Side-chain replacements in a minibinder against a CHRD domain-containing protein

The starting design was a helical minibinder of 69 residues, set against strands and loops of a CHRD domain-containing protein from Cytophagales.

Target sequence, possibly one domain of the protein: MLGFSSCNDDDDGNLPDPADEIVMLDDATLSGSQEVPSNSSEATGTFKGQYNKDTKRLSYTITFEGITPTAMHFHKGAPGMAGPIVIPINPGSNPYSGSNPFNTPLSGSTSALTTEQEADLLAGNWFLNIHSAEFPDGEIRAQITQ

Starting binder: MTEEQKKFWEIMKHGDYSKQIEAMQEYIKKRSGKEVSKEQIMIYYEAFLSSGLPQTPENFFEFLEEILQ

Computed backbone of the complex, before any changes:
């Protein structure tokens, strides 16, 4: 079997190759009412993302307003449930240091997901939340669905 | 794992972020006598999470021992 050059080459790093299988995730709005426990924060945010099943990478763009983030994570958990951190979202190009400011909009991608992480993501069992000093366990949250 | 470590690991598997930070702080203080601030614990923990290492008890407890050195 000869190896052929894949048409997966592209100029923009994490952009999908036309041959790749892409799952478009729902646009989501982060709110305090979706947190566990729910809160009345007026902060808001947005999530846009797509999952490349060939590279195993989730690419995203996140916005937020009315919040000073101290951490952002993808977590494993069903709607209405707390759950463990799966993958941190770093503030810009550096690893999170606890006091580095997060940019908005914030674009990035994950490393390749494990099989278990992929299954959880595609089953709708991930959520995104943003932590703050006032809400150390999370101020605003949205489920990641397709 | 010791019984103490098992209880700690349960917090890490299920716990709220603030409880995880508190549990790490308490564990470090009990094991070494060192007072490490929650802010510094957060810095170390987020670096561990960003490392890409599987979040297993083995990797987690090794990470904590590195903080003590």
């Amino acid at each position: 079997m000869l190896g052929f050059s894949s048409c997966n080459d592209d100029d923009d790093g994490n952009l999908p190759d036309p041959a790749d299988e892409i799952v478009m995730l729902d646009d989501a709005t982060l709110s305090g009412s979706q947190e566990v426990p729910s809160n009345s924060s007026e902060a808001t945010g947005t999530f846009k993302g797509q999952y490349n099943k060939d590279t195993k990478r989730l690419s995203y763009t996140i916005t937020f307003e009315g919040i000073t983030p101290t951490a952002m994570h993808f977590h494993k958990g069903a709607p209405g449930m707390a759950g463990p951190i799966v993958i941190p979202i770093n503030p810009g190009s550096n690893p999170y240091s606890g006091s580095n400011p997060f940019n908005t909009p914030l674009s990035g991608s994950t490393s390749a997901l494990t099989t278990e992480q992929e299954a959880d993501l595609l089953a709708g069992n991930w959520f995104l939340n943003i932590h703050s000093a006032e809400f150390p366990d999370g101020e605003i949250r949205a489920q990641i669905t397709q | 794992m010791t019984e103490e470590q098992k209880k700690f690991w349960e917090i890490m598997k299920h716990g709220d972020y603030s409880k995880q930070i508190e549990a790490m702080q308490e564990y470090i203080k009990k094991r070494s006598g060192k007072e490490v601030s929650k802010e510094q614990i957060m810095i170390y923990y987020e670096a561990f999470l960003s490392s890409g290492l599987p979040q297993t008890p083995e990797n987690f407890f090794e990470f904590l021992e590195e903080i003590l050195q």

Two parts of the binder supplied most of the interface. At the start of helix 2, Y17 lay against target A71, H73, I85 and H131, while its backbone and neighbouring S18 hydrogen-bonded to target D137. Along helix 3, M42, I43 and L49 rested on the target's surface, and E46 and S50 formed hydrogen bonds to target H73 and N90, respectively. Just beyond that helix, Q55 reached the backbone of target I85.

Each round altered the working design, meaning the best one so far. However plausible, all structures and binding effects here were computed, not measured.

Round 1. The replacement M42E put an acid on helix 3, where methionine had leaned on target Y96. The variant was predicted to bind far worse and was dropped. It had no reliable docked position, so its contacts were unknown. A charged carboxylate was probably a poor substitute for a flexible, nonpolar chain beside an aromatic ring.

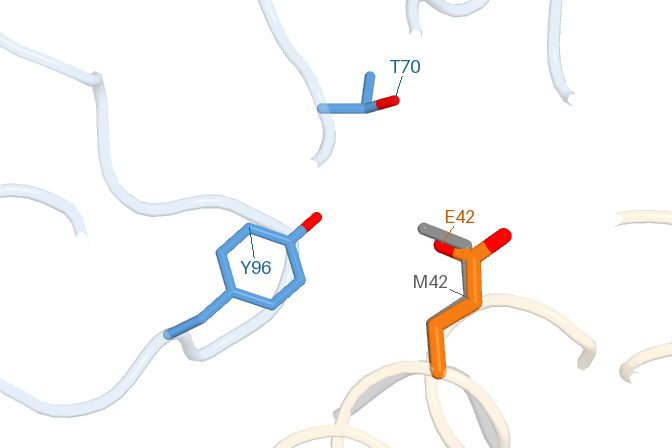
M42E laid onto the earlier pose, with the old side chain in gray, the new one in orange and target T70 and Y96 in blue. Here and below, any dashes link polar atoms that lie close in one sampled model; only those that persist from model to model count as bonds in the text.

Round 2. L49I exchanged the helix 3 leucine lying against target I85 and P88 for its isomer. The modelled interaction got weaker, and leucine stayed. Isoleucine reached the same two partners, but binder D16 lost its packing against target D137, as did binder Y17 against target A71. Branching closer to the backbone may have changed how the binder sat.

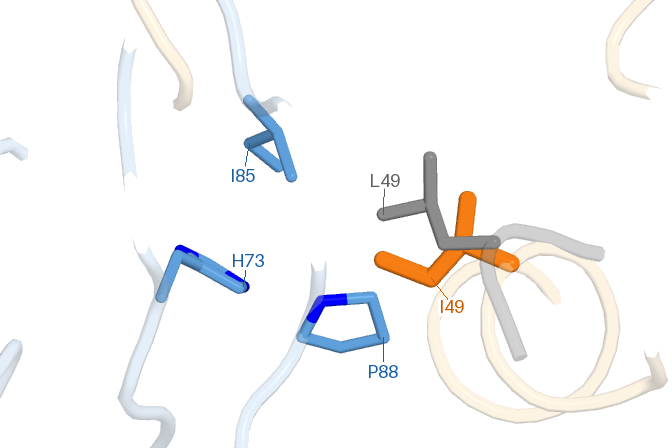
L49I beside target H73, I85 and P88.

Round 3. K29E reversed a charge on helix 2 that had no lasting contact with the target, while I43V shortened a helix 3 residue touching target S97. The pair was predicted to bind better and entered the working design. V43 met both Y96 and S97 of the target, and E29 remained out of contact. Valine may have fitted this loop more neatly, although the two replacements were not tested separately.

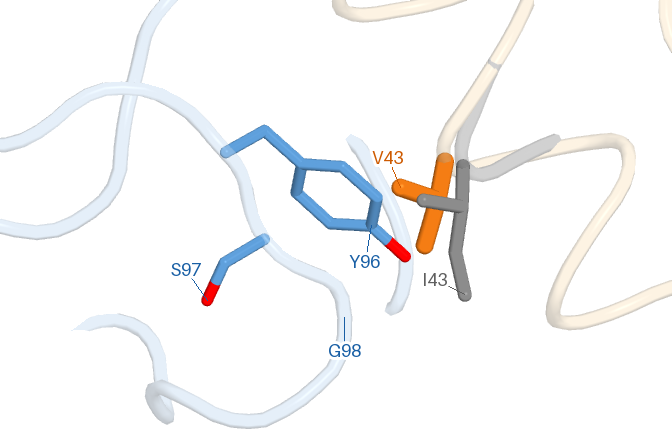
I43V with target Y96, S97 and G98.

Round 4. Two side chains on helix 3 were trimmed, by E46D and S50A. E46 had hydrogen-bonded to target H73 and touched target Y96, and S50 had bonded to target N90. Predicted binding fell sharply, so neither was kept. D46 still bonded to target H73 but lay against target P88 instead of Y96, while A50 only grazed that proline. Binder Y45 and Q55 also lost their hold around target I85. The shorter acid may have pulled the helix out of place, though the missing hydroxyl could have contributed.

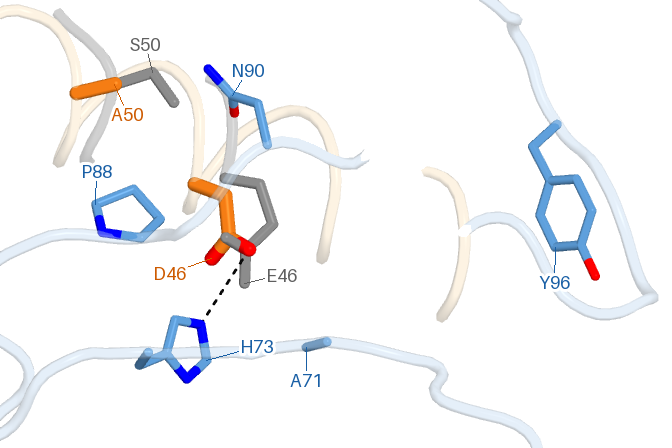
E46D and S50A among target A71, H73, P88, N90 and Y96.

Round 5. V43E placed a charge where valine had met target Y96 and S97, and it came with E46D, shortening the partner of target H73. The modelled interaction became much weaker, and both were discarded. No dependable arrangement of the complex emerged. Partly burying a new acid and reducing an existing one's reach were both plausible costs.

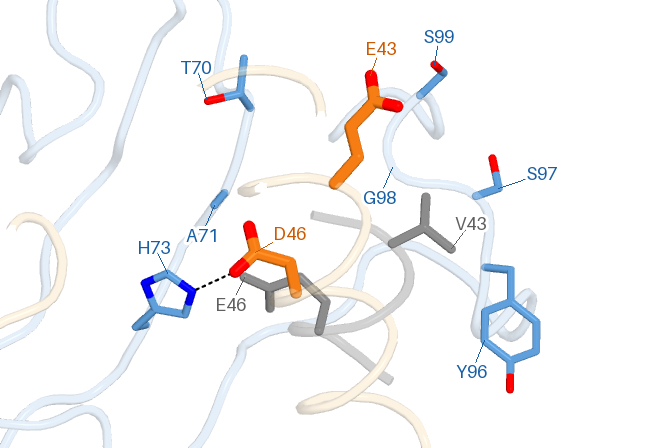
E46D and V43E with target T70, A71, H73, Y96, S97, G98 and S99.

Round 6. Q20N shortened a helix 2 residue that just brushed target I85, and V43A cut back the valine beside target Y96 and S97. This variant was predicted to bind much worse and was set aside. Its placement on the target was uncertain. Alanine may have offered the loop too little surface, but an effect of Q20N could not be excluded.

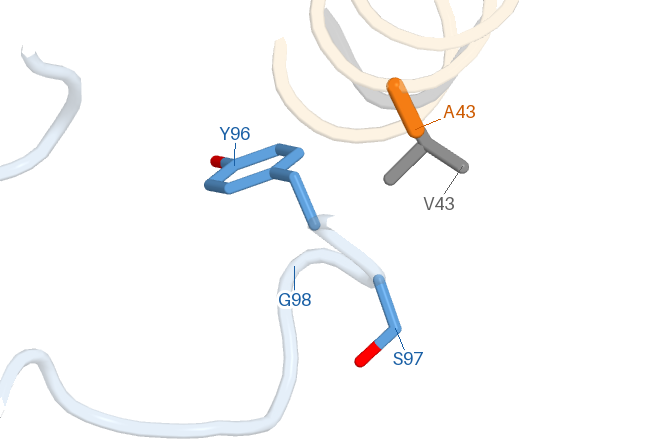
V43A superimposed on the earlier pose, near target Y96, S97 and G98.

Round 7. K13L changed a helix 1 lysine at the edge of target P84, and Y45I changed a helix 3 tyrosine resting on target I85. A large loss in predicted binding left the working design as it was. Neither new residue held a steady contact, and the binder shifted, separating its Y17, E46 and Q55 from target A71, Y96 and I85, respectively. One or both of the longer original side chains had perhaps helped to set its angle.

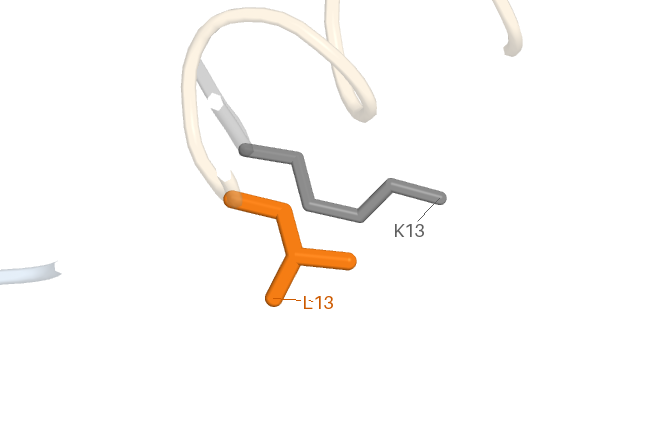
K13L, with no target residue near enough to be drawn.

Round 8. E46H and Q55F introduced rings at two polar positions. E46 had bonded to target H73, and Q55, in the loop after helix 3, to the backbone of target I85 and V86. The modelled interaction got far weaker, and the pair was rejected. The binder could not be placed with confidence. Phenylalanine lacked the amide needed for those bonds, and histidine was possibly a poorer partner than a carboxylate for target H73.

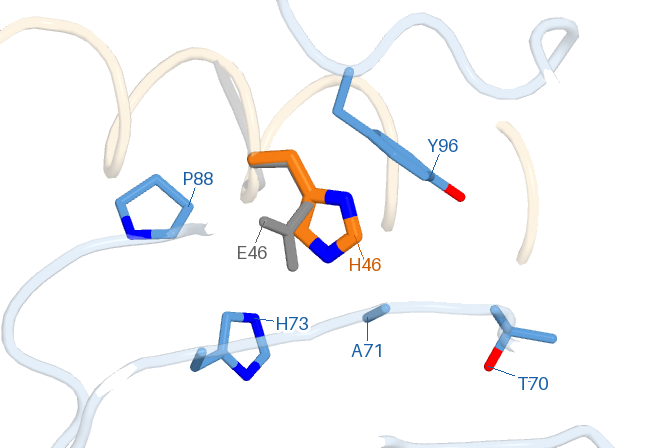
E46H overlaid on the earlier pose, with target T70, A71, H73, P88 and Y96.

Round 9. D16E lengthened an acid in the loop before helix 2, which had touched target D137 despite their shared negative charge. The result was predicted to bind better and became the working design. E16 had the same contact and the same nearby like charge, so the contacts did not explain the gain. An extra methylene might have given the carboxylates more freedom to avoid each other.

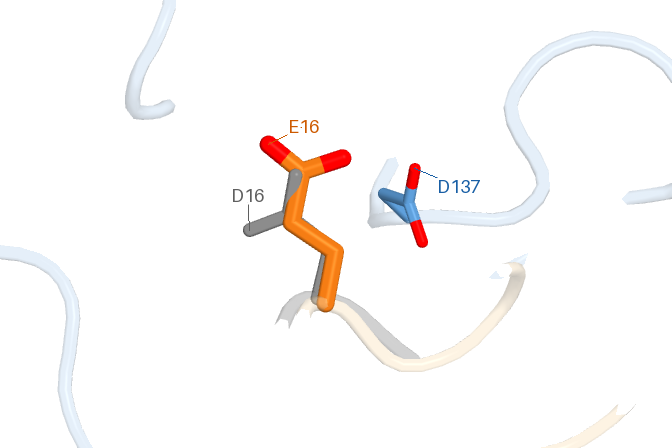
D16E next to target D137.

Round 10. M42F replaced the methionine that now lay against target T70 and Y96, and Q55Y replaced the glutamine bonded to the backbone of target I85. Binding was predicted to be far worse, so both originals remained. There was no trustworthy model of the new contacts. Either rigid ring could have crowded a site suited to a slender, flexible chain.

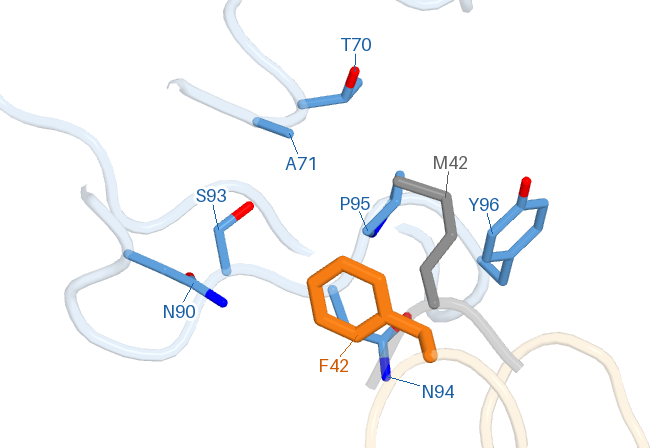
M42F with target T70, A71, N90, S93, N94, P95 and Y96.

Round 11. E16D restored the shorter acid beside target D137, while L49F enlarged the residue on target I85 and P88. The modelled interaction weakened greatly, and neither change was carried forward. The variant found no convincing position on the target. Earlier designs had docked with D16, which made excess bulk at position 49 a reasonable, though unproven, explanation.

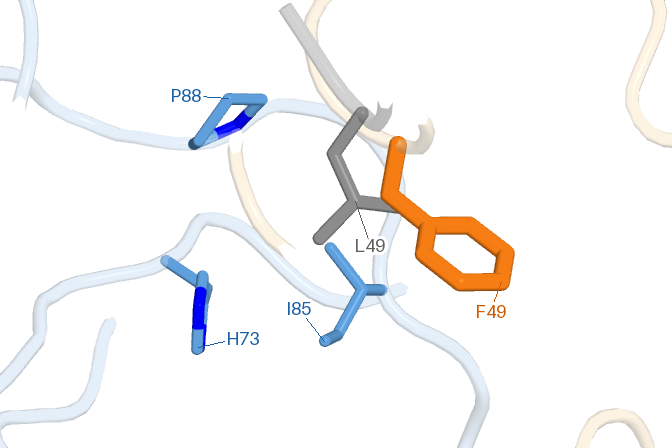
L49F laid onto the earlier pose, beside target H73, I85 and P88.

Round 12. A47N added an amide at a helix 3 position with no stable target contact. With it came S50A, at a serine that by now only skimmed target P88 and N90. The modelled interaction got stronger, and both joined the working design. N47 settled against target P95 and Y96 and hydrogen-bonded to the latter's backbone, while A50 stayed marginal. The new bond offered a likely reason, although A47N was never tried alone.

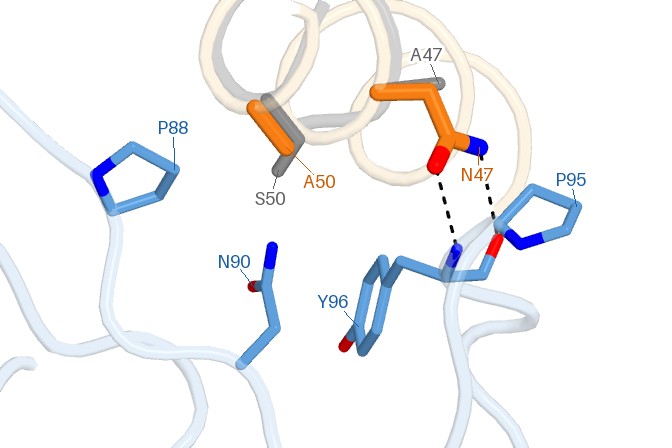
A47N and S50A with target P88, N90, P95 and Y96.

Round 13. E26K on helix 2 and E39L on helix 3 removed two acids, neither in regular contact with the target. Predicted binding was about the same, and the working design was retained. L39 reached target G98, but binder N47 lost its contact with target P95 and its bond to target Y96. The gain and the losses may have cancelled.

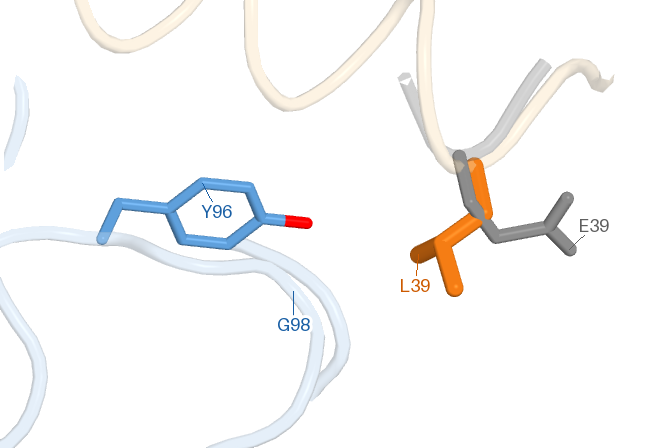
E39L near target Y96 and G98.

Round 14. N47V took away the amide engaging target P95 and Y96, and L49I reshaped the leucine on target I85 and P88. Together they were predicted to bind much worse and were dropped. I49 kept its partners, but V47 had no steady one. Binder V43 left target S97, and binder E46 traded target Y96 for P88. Helix 3 appeared to have loosened from the target loop, perhaps through both the lost bond and the added branching near its backbone.

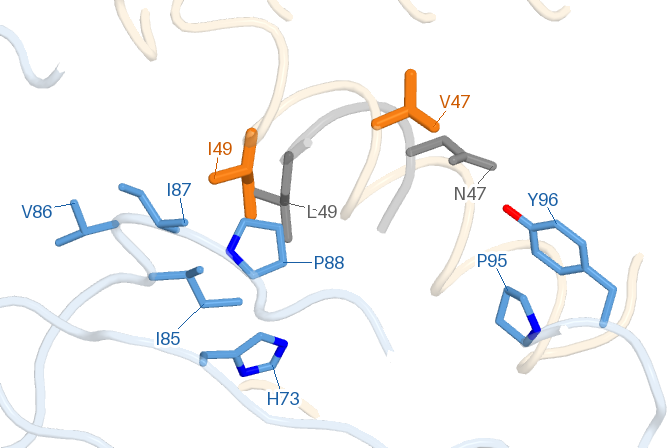
L49I and N47V among target H73, I85, V86, I87, P88, P95 and Y96.

Round 15. N47E put an acid in place of the asparagine bonded to target Y96, and A50T enlarged the alanine at the fringe of target P88 and N90. The modelled interaction was far weaker, and the variant went no further. Both new residues made only glancing contacts, and binder V43 lost target S97. Unlike asparagine, a charged glutamate could not donate a side-chain hydrogen bond, which may have mattered alongside threonine's added bulk.

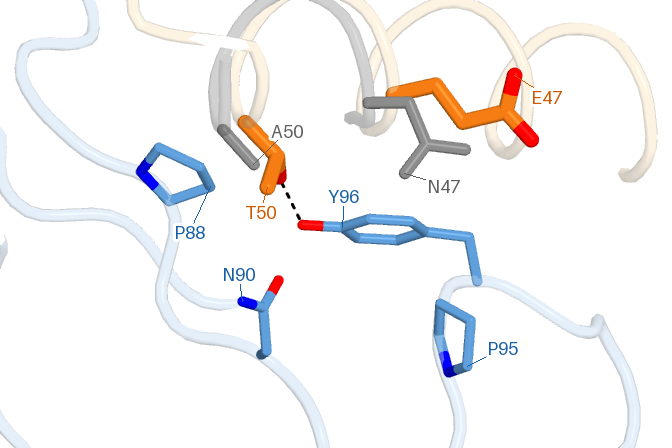
A50T and N47E beside target P88, N90, P95 and Y96.

Round 16. E16L removed the charge next to target D137, while Y17Q removed the ring spanning target A71, H73, I85 and H131. Predicted binding dropped steeply, so E16 and Y17 stayed. No reliable complex was obtained. Any relief from charge repulsion was presumably outweighed, possibly by the loss of broad aromatic packing.

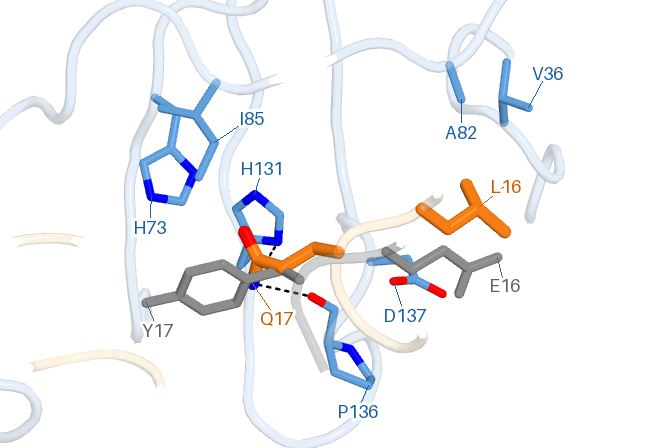
Y17Q and E16L with target V36, H73, A82, I85, H131, P136 and D137.

Round 17. Y17F deleted the hydroxyl from the same tyrosine, set against target A71, H73, I85 and H131. The variant was predicted to bind far worse and was not adopted. F17 kept all four partners and the backbone bond to target D137, so local contacts did not account for the result. Farther away, binder N47 lost target P95 and its bond to target Y96, and binder Q55 lost its bond to target I85. The hydroxyl may have influenced the seating of the whole binder.

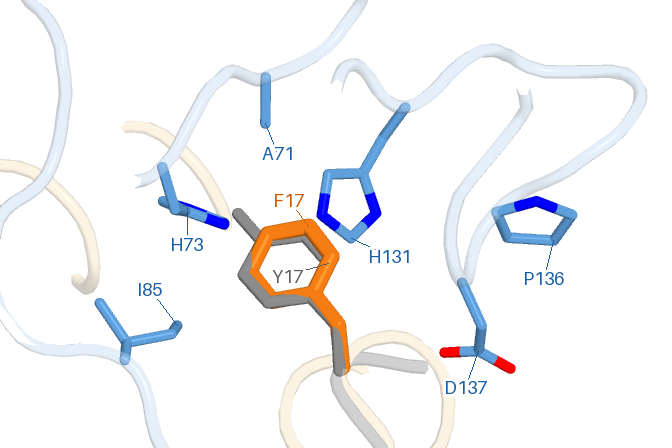
Y17F against target A71, H73, I85, H131, P136 and D137.

Round 18. Y17E swapped that ring and its four packing partners' aromatic neighbour for an acid, and V43L enlarged the valine on target Y96 and S97. The modelled interaction got much weaker, and both were discarded. The binder's position was left unresolved. Glutamate probably covered the tyrosine's site poorly, though leucine may also have fitted the loop badly.

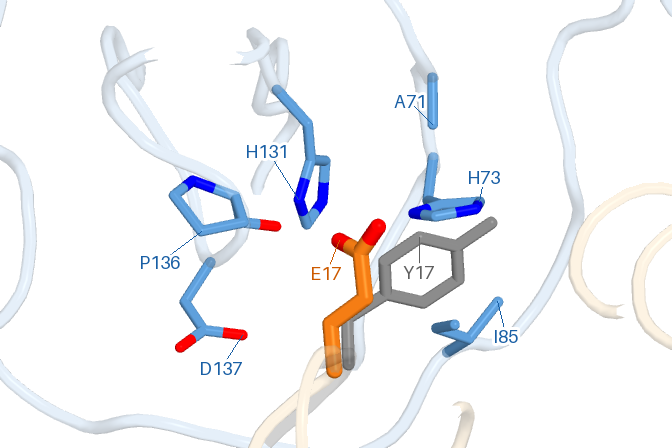
Y17E superimposed on the earlier pose, with target A71, H73, I85, H131, P136 and D137.

The best design overall came from round 12 and carried D16E, K29E, I43V, A47N and S50A. It was predicted to bind far better than the starting design, with a confidently modelled interface.

Final binder: MTEEQKKFWEIMKHGEYSKQIEAMQEYIEKRSGKEVSKEQIMVYYENFLASGLPQTPENFFEFLEEILQ

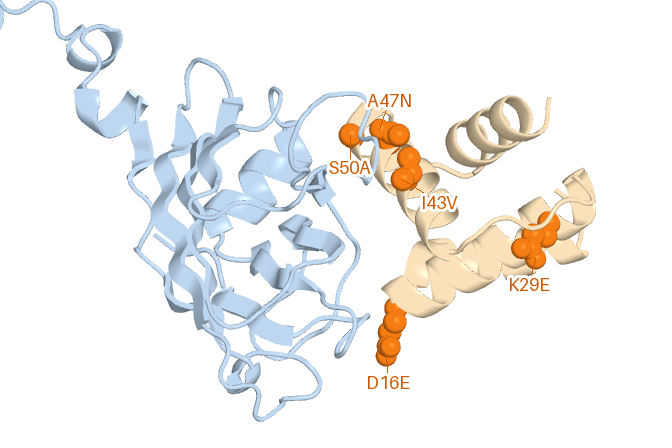
The whole final complex, with the target in pale blue, the binder in pale orange and side chains that differ from the start as orange spheres.

For this target, the predictions favored tyrosine at binder position 17, covering target A71, H73, I85 and H131; even phenylalanine fell well short. Beside it, S18 hydrogen-bonded to target D137, and glutamate was preferred to aspartate at position 16.

Along helix 3, they favored nonpolar side chains of particular shapes: methionine at 42 against target T70, valine at 43 against target Y96 and S97, and leucine at 49 against target I85 and P88. Three polar residues completed the modelled interface, with E46 bonding to target H73 and the amides N47 and Q55 bonding to the target backbone at Y96 and I85, respectively.

The clearest things to avoid, from single replacements, were glutamate at 42, isoleucine at 49 and loss of the hydroxyl at 17. Less directly, predictions for paired replacements argued against rings at 42, 46, 49 or 55, a shorter acid at 46, alanine, leucine or glutamate at 43, and exchanging the amide at 47 for valine or glutamate.